The target is dihydroorotate dehydrogenase from Hyphomicrobium.

Target sequence: MKQIVYKIATVVDWRQAVTDGFYAGSADDVRDGFIHLSSKSQLSGTLEKHFSGKTDLVLVAFEEQKLDPHLKWEASRGGALFPHYYGRLAVASASWERKLEMGPSGSHIIQDEWFVC

Starting minibinder sequence: SELERRFAEYLALQEEMLRRVAEGASADEVKGMFARAMELALDFVDSPLRRRWRRARREAKRELLRMAREGEVPNPALAAFLREALGSVDRDQ

Folding the sequences together gives this model.
Amino acid sequence: MKQIVYKIATVVDWRQAVTDGFYAGSADDVRDGFIHLSSKSQLSGTLEKHFSGKTDLVLVAFEEQKLDPHLKWEASRGGALFPHYYGRLAVASASWERKLEMGPSGSHIIQDEWFVC
Amino acid sequence: SELERRFAEYLALQEEMLRRVAEGASADEVKGMFARAMELALDFVDSPLRRRWRRARREAKRELLRMAREGEVPNPALAAFLREALGSVDRDQ
Repeated sequence: MKQIVYKIATVVDWRQAVTDGFYAGSADDVRDGFIHLSSKSQLSGTLEKHFSGKTDLVLVAFEEQKLDPHLKWEASRGGALFPHYYGRLAVASASWERKLEMGPSGSHIIQDEWFVC
Repeated sequence: SELERRFAEYLALQEEMLRRVAEGASADEVKGMFARAMELALDFVDSPLRRRWRRARREAKRELLRMAREGEVPNPALAAFLREALGSVDRDQ
């Protein structure tokens, strides 16, 4: 089974990355020294904790094997392992991208059919 | 050793970044330098140089933030980016 990891980025930053051929990281990524990614199960928590109320976000999927050896699963403060990418994230490595929509409650909408493969 | 050679490359990149920032480099150029630094850091995370690497990174970030706050970053978009990206480090308790 292929493992997929996800980047949540602003539309502006991802649009720039498409132009550049690579994504260089958000302000948070620069602060922390690696590009923050998430597993599928981590998406809702990450959106709520770090992106609450923010519009114009895109969800970008990457096959883990295409990110080797620059991907490391490292413990966060809660002890859970999160995928961290050490380097420039190549746009050509993305499997798909989806614009995130905001629901009536102000939460981002994640659609189960995006994760079929 | 190869690891020490890569660490010397990392330190040289930090010095070049500080210089380019002071010379008016664009945010895109400096973001590329951060990304290269992330790439090199992969070798240090689980290595005997981990503590030296973390200290060097922290010191470079502190200096970049100081420059952005004290008017030593001529490119205004870059100064704003550095304040945003690096300012929260000073607020983490």

Every structure and binding outcome here comes from computation rather than experiment.

Problem. Binder R57 and K61, on helix 3, hydrogen-bond to the backbone of target R31, and R57 also to that of target D32. Binder V89, on helix 4, grazes R31. Predict the direction in which R57K+K61Q+V89I shifts affinity.

Solution. Upward; predicted affinity rises, and this design becomes the running best, the base for further mutations. K57 and Q61 both bond to the R31 backbone, and I89 packs against R31. The larger isoleucine may fill a gap, but no single mutation can be credited.

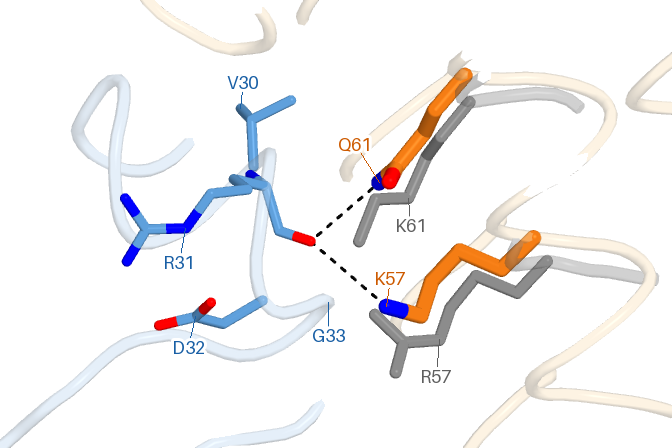
R57K and K61Q beside target V30, R31 and D32, with old side chains gray, new ones orange and target residues blue. Dashes in these pictures mark polar contacts in a single prediction; only those that persist from model to model count as bonds in the text.

Problem. Binder L42, on helix 2, rests on target H70, K72 and Y86, and loop residue V45 on K72 and Y86. Binder K57 bonds to target R31's backbone. Tag L42G+V45P+K57N as better, worse or a tie.

Solution. Worse, by a wide predicted margin, so it is discarded. No reliable bound arrangement emerges to inspect. Glycine plausibly removes leucine's packing and loosens the helix.

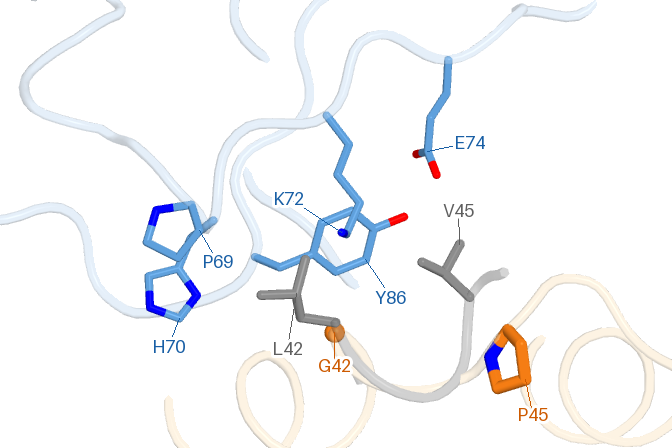
L42G and V45P near target H70, K72 and Y86.

Problem. On binder helix 2, F34 lies against target V30 and A41 against target Y86. Is it fair to say that F34Y+A41M outperforms the running best?

Solution. No; it is predicted to underperform and is dropped. Y34 keeps the V30 packing and adds a hydrogen bond to its backbone, while M41 touches target G33 and Y86. These added contacts do not explain the decline.

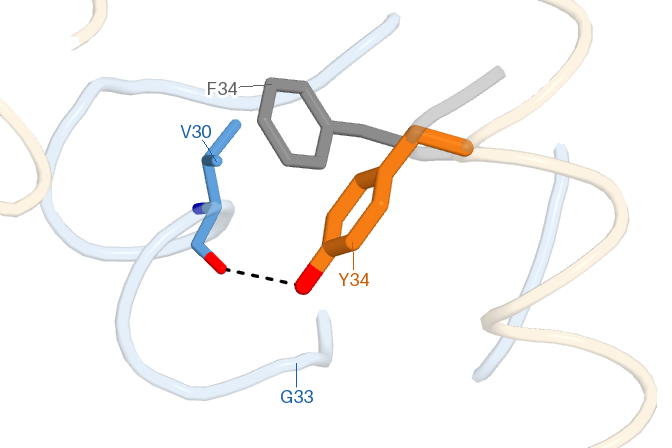
Binder F34Y beside target V30 and G33.

Problem. Binder L42 covers target H70, K72 and Y86, binder loop residue D46 forms a salt bridge with K72 near target E74, and binder K57 bonds to target R31's backbone. State whether L42I+D46N+K57R is favourable or unfavourable for binding.

Solution. Unfavourable in the model; the running best stands. I42 keeps the same partners and R57 bonds to target D32's backbone, but neutral N46 only brushes K72. Losing the salt bridge is a likely cost.

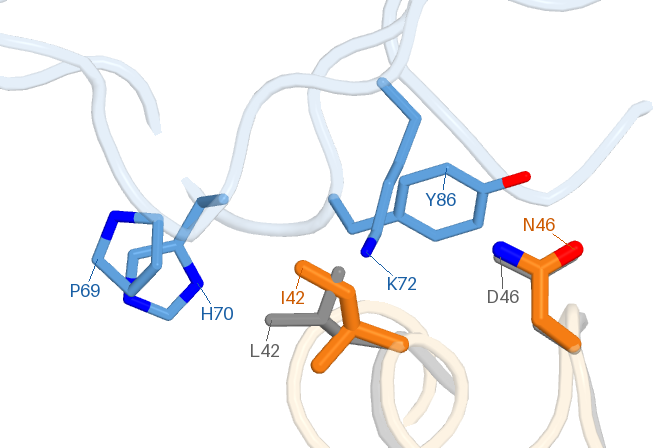
L42I and D46N with target H70, K72 and Y86.

Problem. Binder L42 sits on target H70, K72 and Y86, while binder Q61 and S88 hydrogen-bond to target R31. Would L42P+Q61K+S88N bind more weakly than the running best, or more strongly?

Solution. Much more weakly, by prediction, and it is set aside. P42 loses K72 and N88 scarcely reaches R31, although K61 bonds to the target backbone at V30 and R31. Proline lacks the amide hydrogen a helix uses and may distort helix 2.

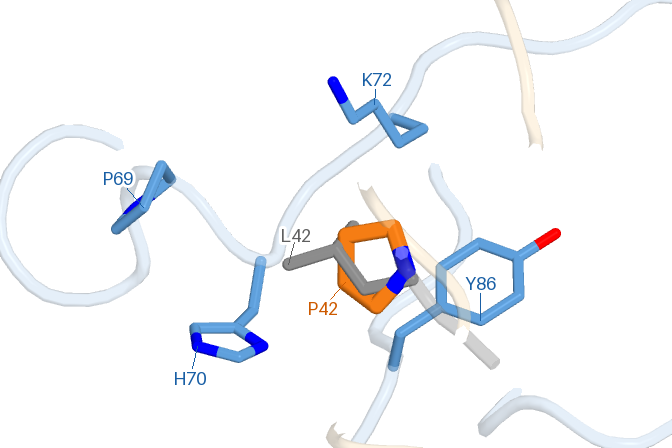
L42P facing target H70, K72 and Y86.

Problem. On binder helix 2, M38 nestles among target D29, G33, F34 and Y86, and E39 touches target G87. What's the verdict on M38Y+E39M?

Solution. Unfavourable, with far weaker predicted binding, so neither mutation is kept. The binder cannot be placed with confidence. A rigid tyrosine ring may not fit where flexible methionine does.

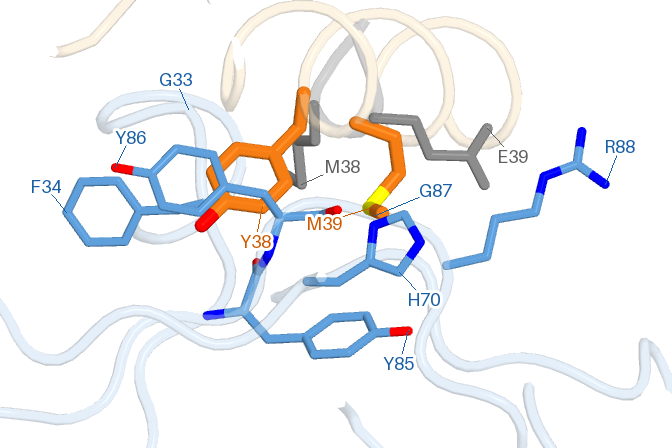
M38Y and E39M overlaid on the earlier pose, near target G33, F34, Y86 and G87.

Problem. Binder E39 touches target G87, binder Q61 bonds to target R31's backbone, and F81 on binder helix 4 leans on target V30. Predict which way E39S+Q61E+F81I moves affinity.

Solution. Downward; computed affinity drops steeply, with no dependable pose, and the running best holds. Removing the aromatic ring may weaken the cover over V30, though there are no contacts to confirm this.

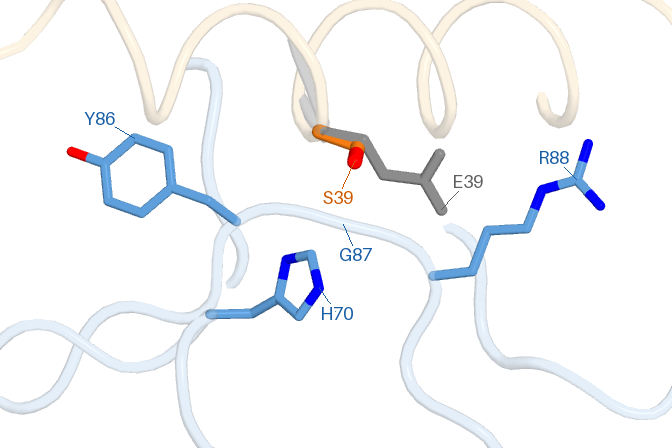
E39S overlaid on the earlier pose, by target H70, Y86 and G87.

Problem. Binder M38 contacts target D29, G33, F34 and Y86, and binder V45 contacts target K72 and Y86. Tag M38H+V45K as better, worse or a tie.

Solution. Worse, as modelled, and it is not kept. H38 loses D29, K45 moves over to target E74, and the salt bridge to K72 passes from binder D46 to D43. Polar side chains probably suit the surface around Y86 less well than the hydrophobic ones they replace.

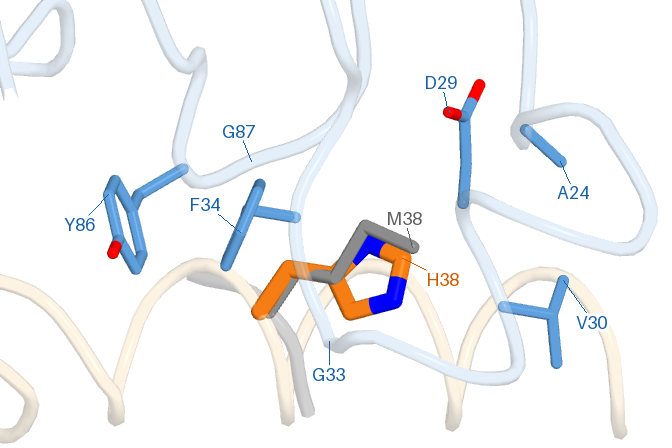
M38H among target D29, G33, F34 and Y86.

Problem. Binder V45 lies against target K72 and Y86, and L86 on binder helix 4 against target R31. Is it fair to say that V45P+L86F outperforms the running best?

Solution. Yes; it is predicted to bind better and becomes the running best. P45 keeps the Y86 contact, F86 spans target V30 and R31, and binder L42 gains a backbone hydrogen bond to K72. Binder K57 switches to target D32's backbone, and binder S88 loses its bond to R31. Proline may steady the loop while phenylalanine broadens the packing. Evidently V45P, also in an earlier losing design, is not always harmful.

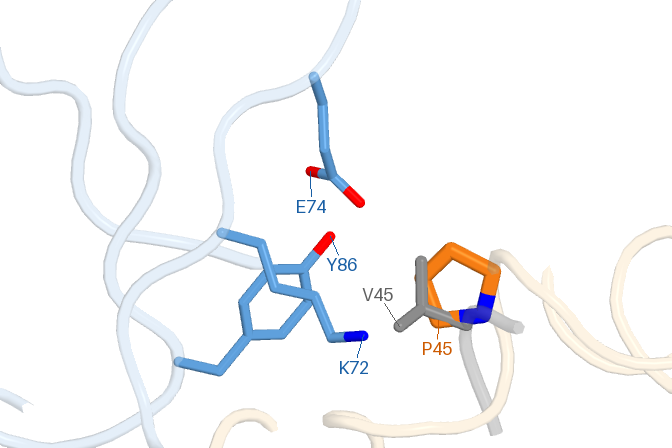
V45P beside target K72, E74 and Y86.

Problem. Binder E39 now only skims target H70, Y86 and G87, while E84 on binder helix 4 touches target A27. State whether E39Q+E84L is favourable or unfavourable.

Solution. Neither; the prediction looks neutral, so the running best stays. Q39 remains marginal and L84 still touches A27, suggesting that neither negative charge matters much.

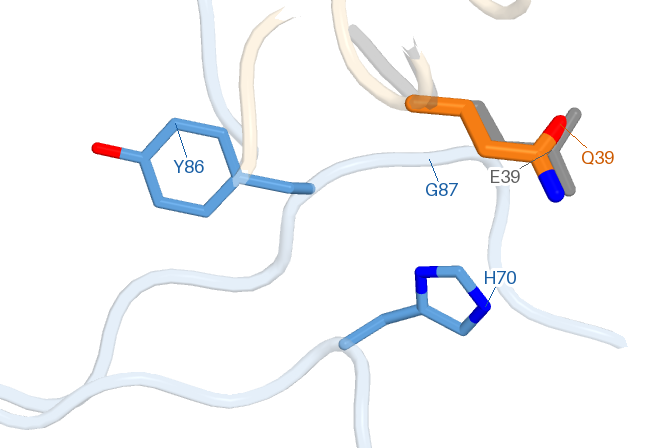
E39Q near target H70, Y86 and G87.

Problem. Binder Q61 and I89 both press against target R31, and Q61 also bonds to its backbone. Would Q61S+I89V bind more weakly or more strongly?

Solution. Probably neither; predicted binding is roughly equal, and the mutations are not adopted. Neither shorter side chain holds a steady target contact, so these interactions seem dispensable here, perhaps because binder F86 also covers R31.

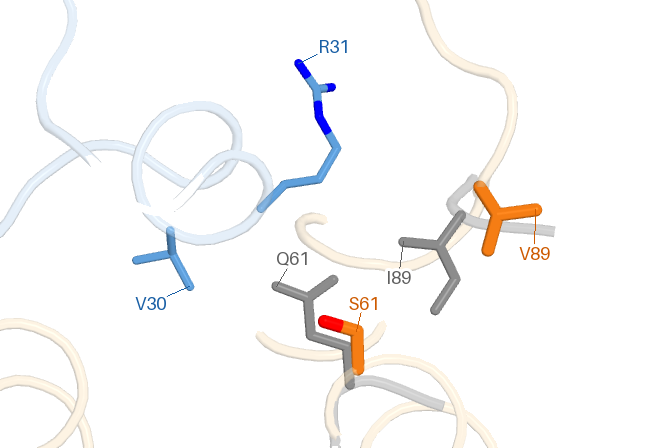
Q61S and I89V with target V30 and R31.

Problem. Binder K57 bonds to target D32's backbone, and binder F86 covers target V30 and R31. What's the verdict on K57H+F86L?

Solution. Unfavourable, with weaker binding expected, so K57 and F86 stay. H57 bonds to the backbone of V30 and R31 instead, L86 hardly reaches V30, and binder L42 loses its bond to target K72. New hydrogen bonds apparently fail to make up for the lost interactions.

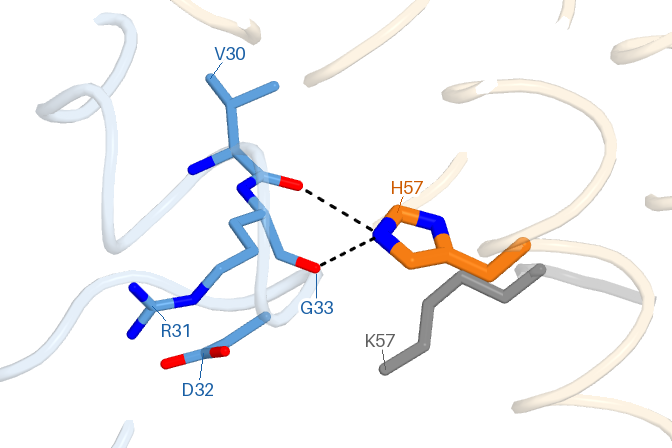
K57H beside target V30, R31 and D32.

Problem. Binder L42 packs against target H70, K72 and Y86, its backbone bonding to K72, while binder F86 lies over target V30 and R31. Predict the direction in which L42A+F86L shifts affinity.

Solution. Downward; modelled affinity falls and the design is dropped. A42 retains only Y86, and L86 merely grazes V30 and R31. Shrinking both side chains probably leaves both patches underfilled, even though binder S88 regains its bond to R31.

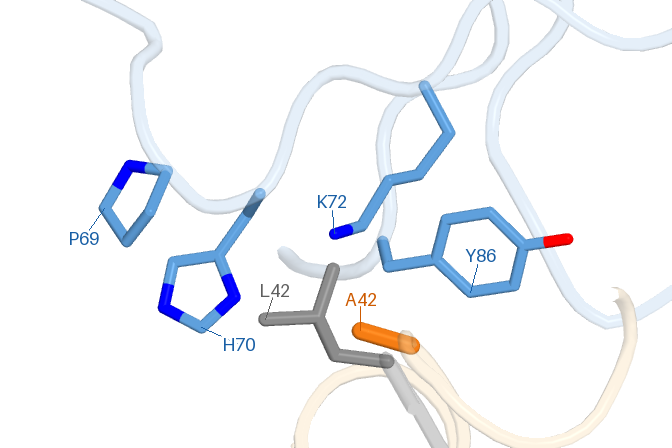
L42A facing target H70, K72 and Y86.

Problem. Binder M38 now touches target V30, G33, F34, I35, Y86 and G87. Binder L42 meets target H70, K72 and Y86, and binder E84 meets target A27. Tag M38V+L42M+E84Q as better, worse or a tie.

Solution. Far worse in the prediction, leaving the running best unchanged. V38 loses V30, I35 and G87, and binder P45 leaves Y86. M42 keeps its partners and adds target P69, and Q84 keeps A27. Short, branched valine is the likeliest cause, though it is not tested alone.

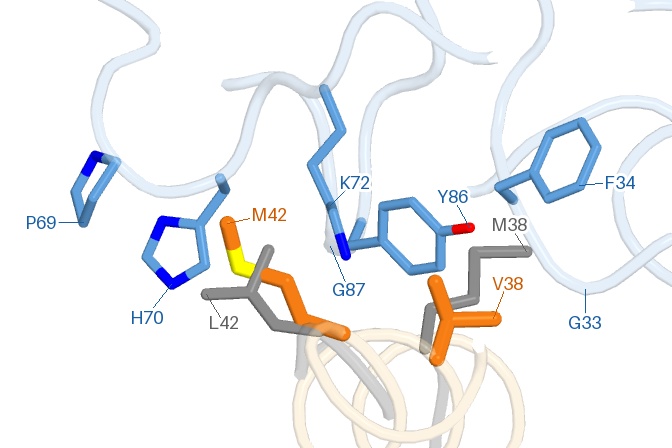
M38V and L42M with target G33, F34, H70, K72 and Y86.

Problem. Binder D46 pairs with target K72 but lies near the like charge of target E74. Binder F86 covers target V30 and R31, and binder S88 brushes R31. Is it fair to say that D46P+F86M+S88D outperforms the running best?

Solution. No; it is predicted to underperform badly and is discarded. P46 and D88 make no lasting target contact, M86 only skims V30, and binder I89 loses R31. Any relief from repulsion by E74 seems outweighed by the lost salt bridge and packing.

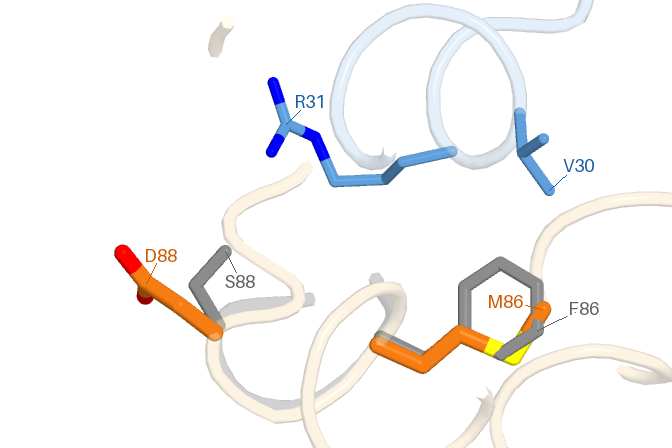
F86M and S88D near target V30 and R31.

Problem. Binder L42 sits on target H70, K72 and Y86, binder K57 bonds to target D32's backbone, and A85 on binder helix 4 touches target A27. State whether L42I+K57Y+A85M is favourable or unfavourable.

Solution. Strongly unfavourable as computed, so none is kept. I42 preserves leucine's contacts, Y57 bonds to target V30's backbone and touches V30 and G33, and M85 reaches both A27 and V30. However, binder M38 loses V30, and binder F81 loses A27 and V30. The bulky newcomers may crowd out better-fitting neighbours.

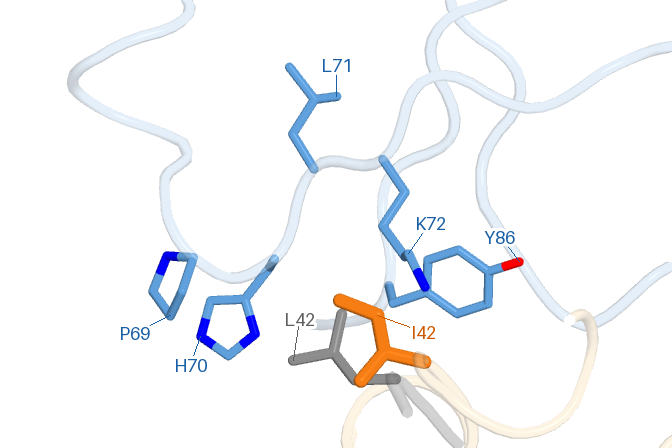
L42I beside target H70, K72 and Y86.

Problem. Binder E39 lightly touches target H70, Y86 and G87, and binder A85 sits against target A27. Would E39R+A85E bind more weakly than the running best, or more strongly?

Solution. Far more weakly, the model suggests, and it is set aside. No trustworthy pose is found. One possibility is that glutamate forces bulk and charge into a snug, nonpolar contact with A27.

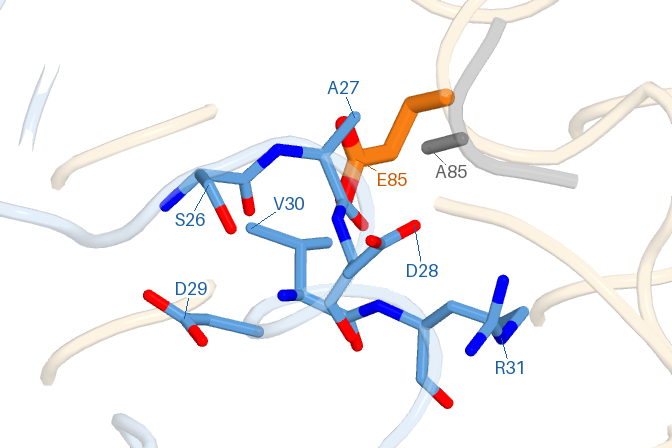
A85E overlaid on the earlier pose, near target A27, V30 and R31.

Problem. Binder P45 rests on target Y86, binder F81 on target A27 and V30, and binder F86 on target V30 and R31. What's the verdict on P45Y+F81V+F86M?

Solution. Unfavourable, with weaker predicted binding; the running best holds. The binder shifts on the target. Y45 touches target K72 and hydrogen-bonds to target E74, but V81 keeps only A27, M86 just grazes R31, and binder M38 loses target V30 and G33. Removing both rings probably loosens the hold around V30.

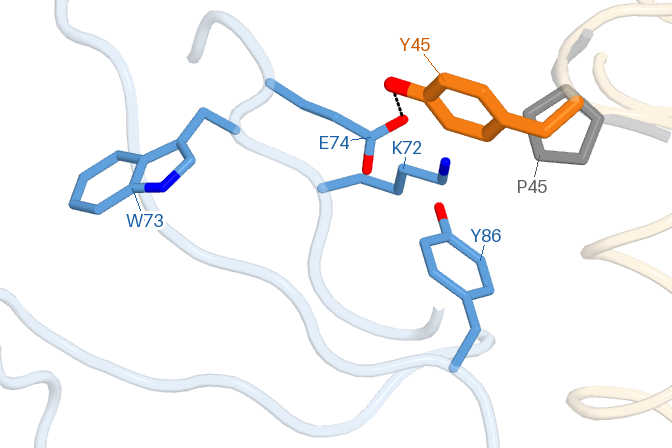
P45Y near target K72, E74 and Y86, with the old binder overlaid on the new pose.

Problem. K31 on binder helix 2 brushes target A24, binder K57 bonds to target D32's backbone, and binder I89 lies along target R31. Predict the direction in which K31Y+K57P+I89D shifts affinity.

Solution. Downward; predicted affinity falls sharply and the design is dropped. With no credible pose, the cause is uncertain. Proline may disrupt helix 3, and it cannot donate lysine's hydrogen bond.

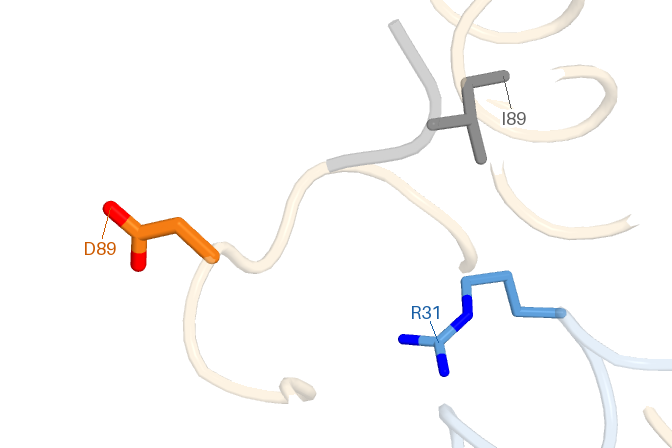
I89D overlaid on the earlier pose, beside target R31.

The best design overall carries V45P+R57K+K61Q+L86F+V89I. It is predicted to bind better than the start, and its interface is modelled with confidence.

Final sequence: SELERRFAEYLALQEEMLRRVAEGASADEVKGMFARAMELALDFPDSPLRRRWRRAKREAQRELLRMAREGEVPNPALAAFLREAFGSIDRDQ

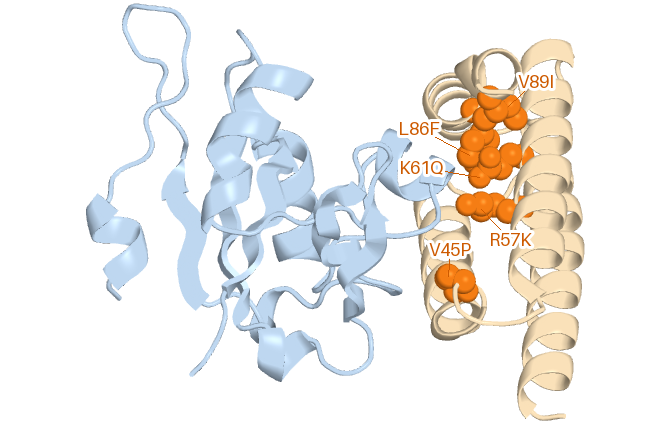
The whole final complex, with the target pale blue, the binder pale orange and side chains that differ from the start as orange spheres.

The predictions favour a binder with well-fitted hydrophobic side chains around target Y86 and V30. On binder helix 2, that means long, flexible M38 reaching from target V30 to G87, and L42 against target H70, K72 and Y86. In the following loop, it means compact P45 on Y86, with acidic D46 paired to K72. On binder helix 4, aromatic F81 and F86 cover target V30, and small A85 sits against target A27. Binder K57 adds a hydrogen bond to the target backbone. Binder positions 39, 61, 84 and 89 look more tolerant, accepting glutamine, serine, leucine and valine respectively.

Because the mutations come in groups, each preference is an inference. The predictions argue against proline or glycine in the contacting helices, reshaping binder positions 38 and 42, adding bulk or charge at 85, and giving up the salt bridge at 46 or the rings at 81 and 86, even in exchange for new contacts elsewhere.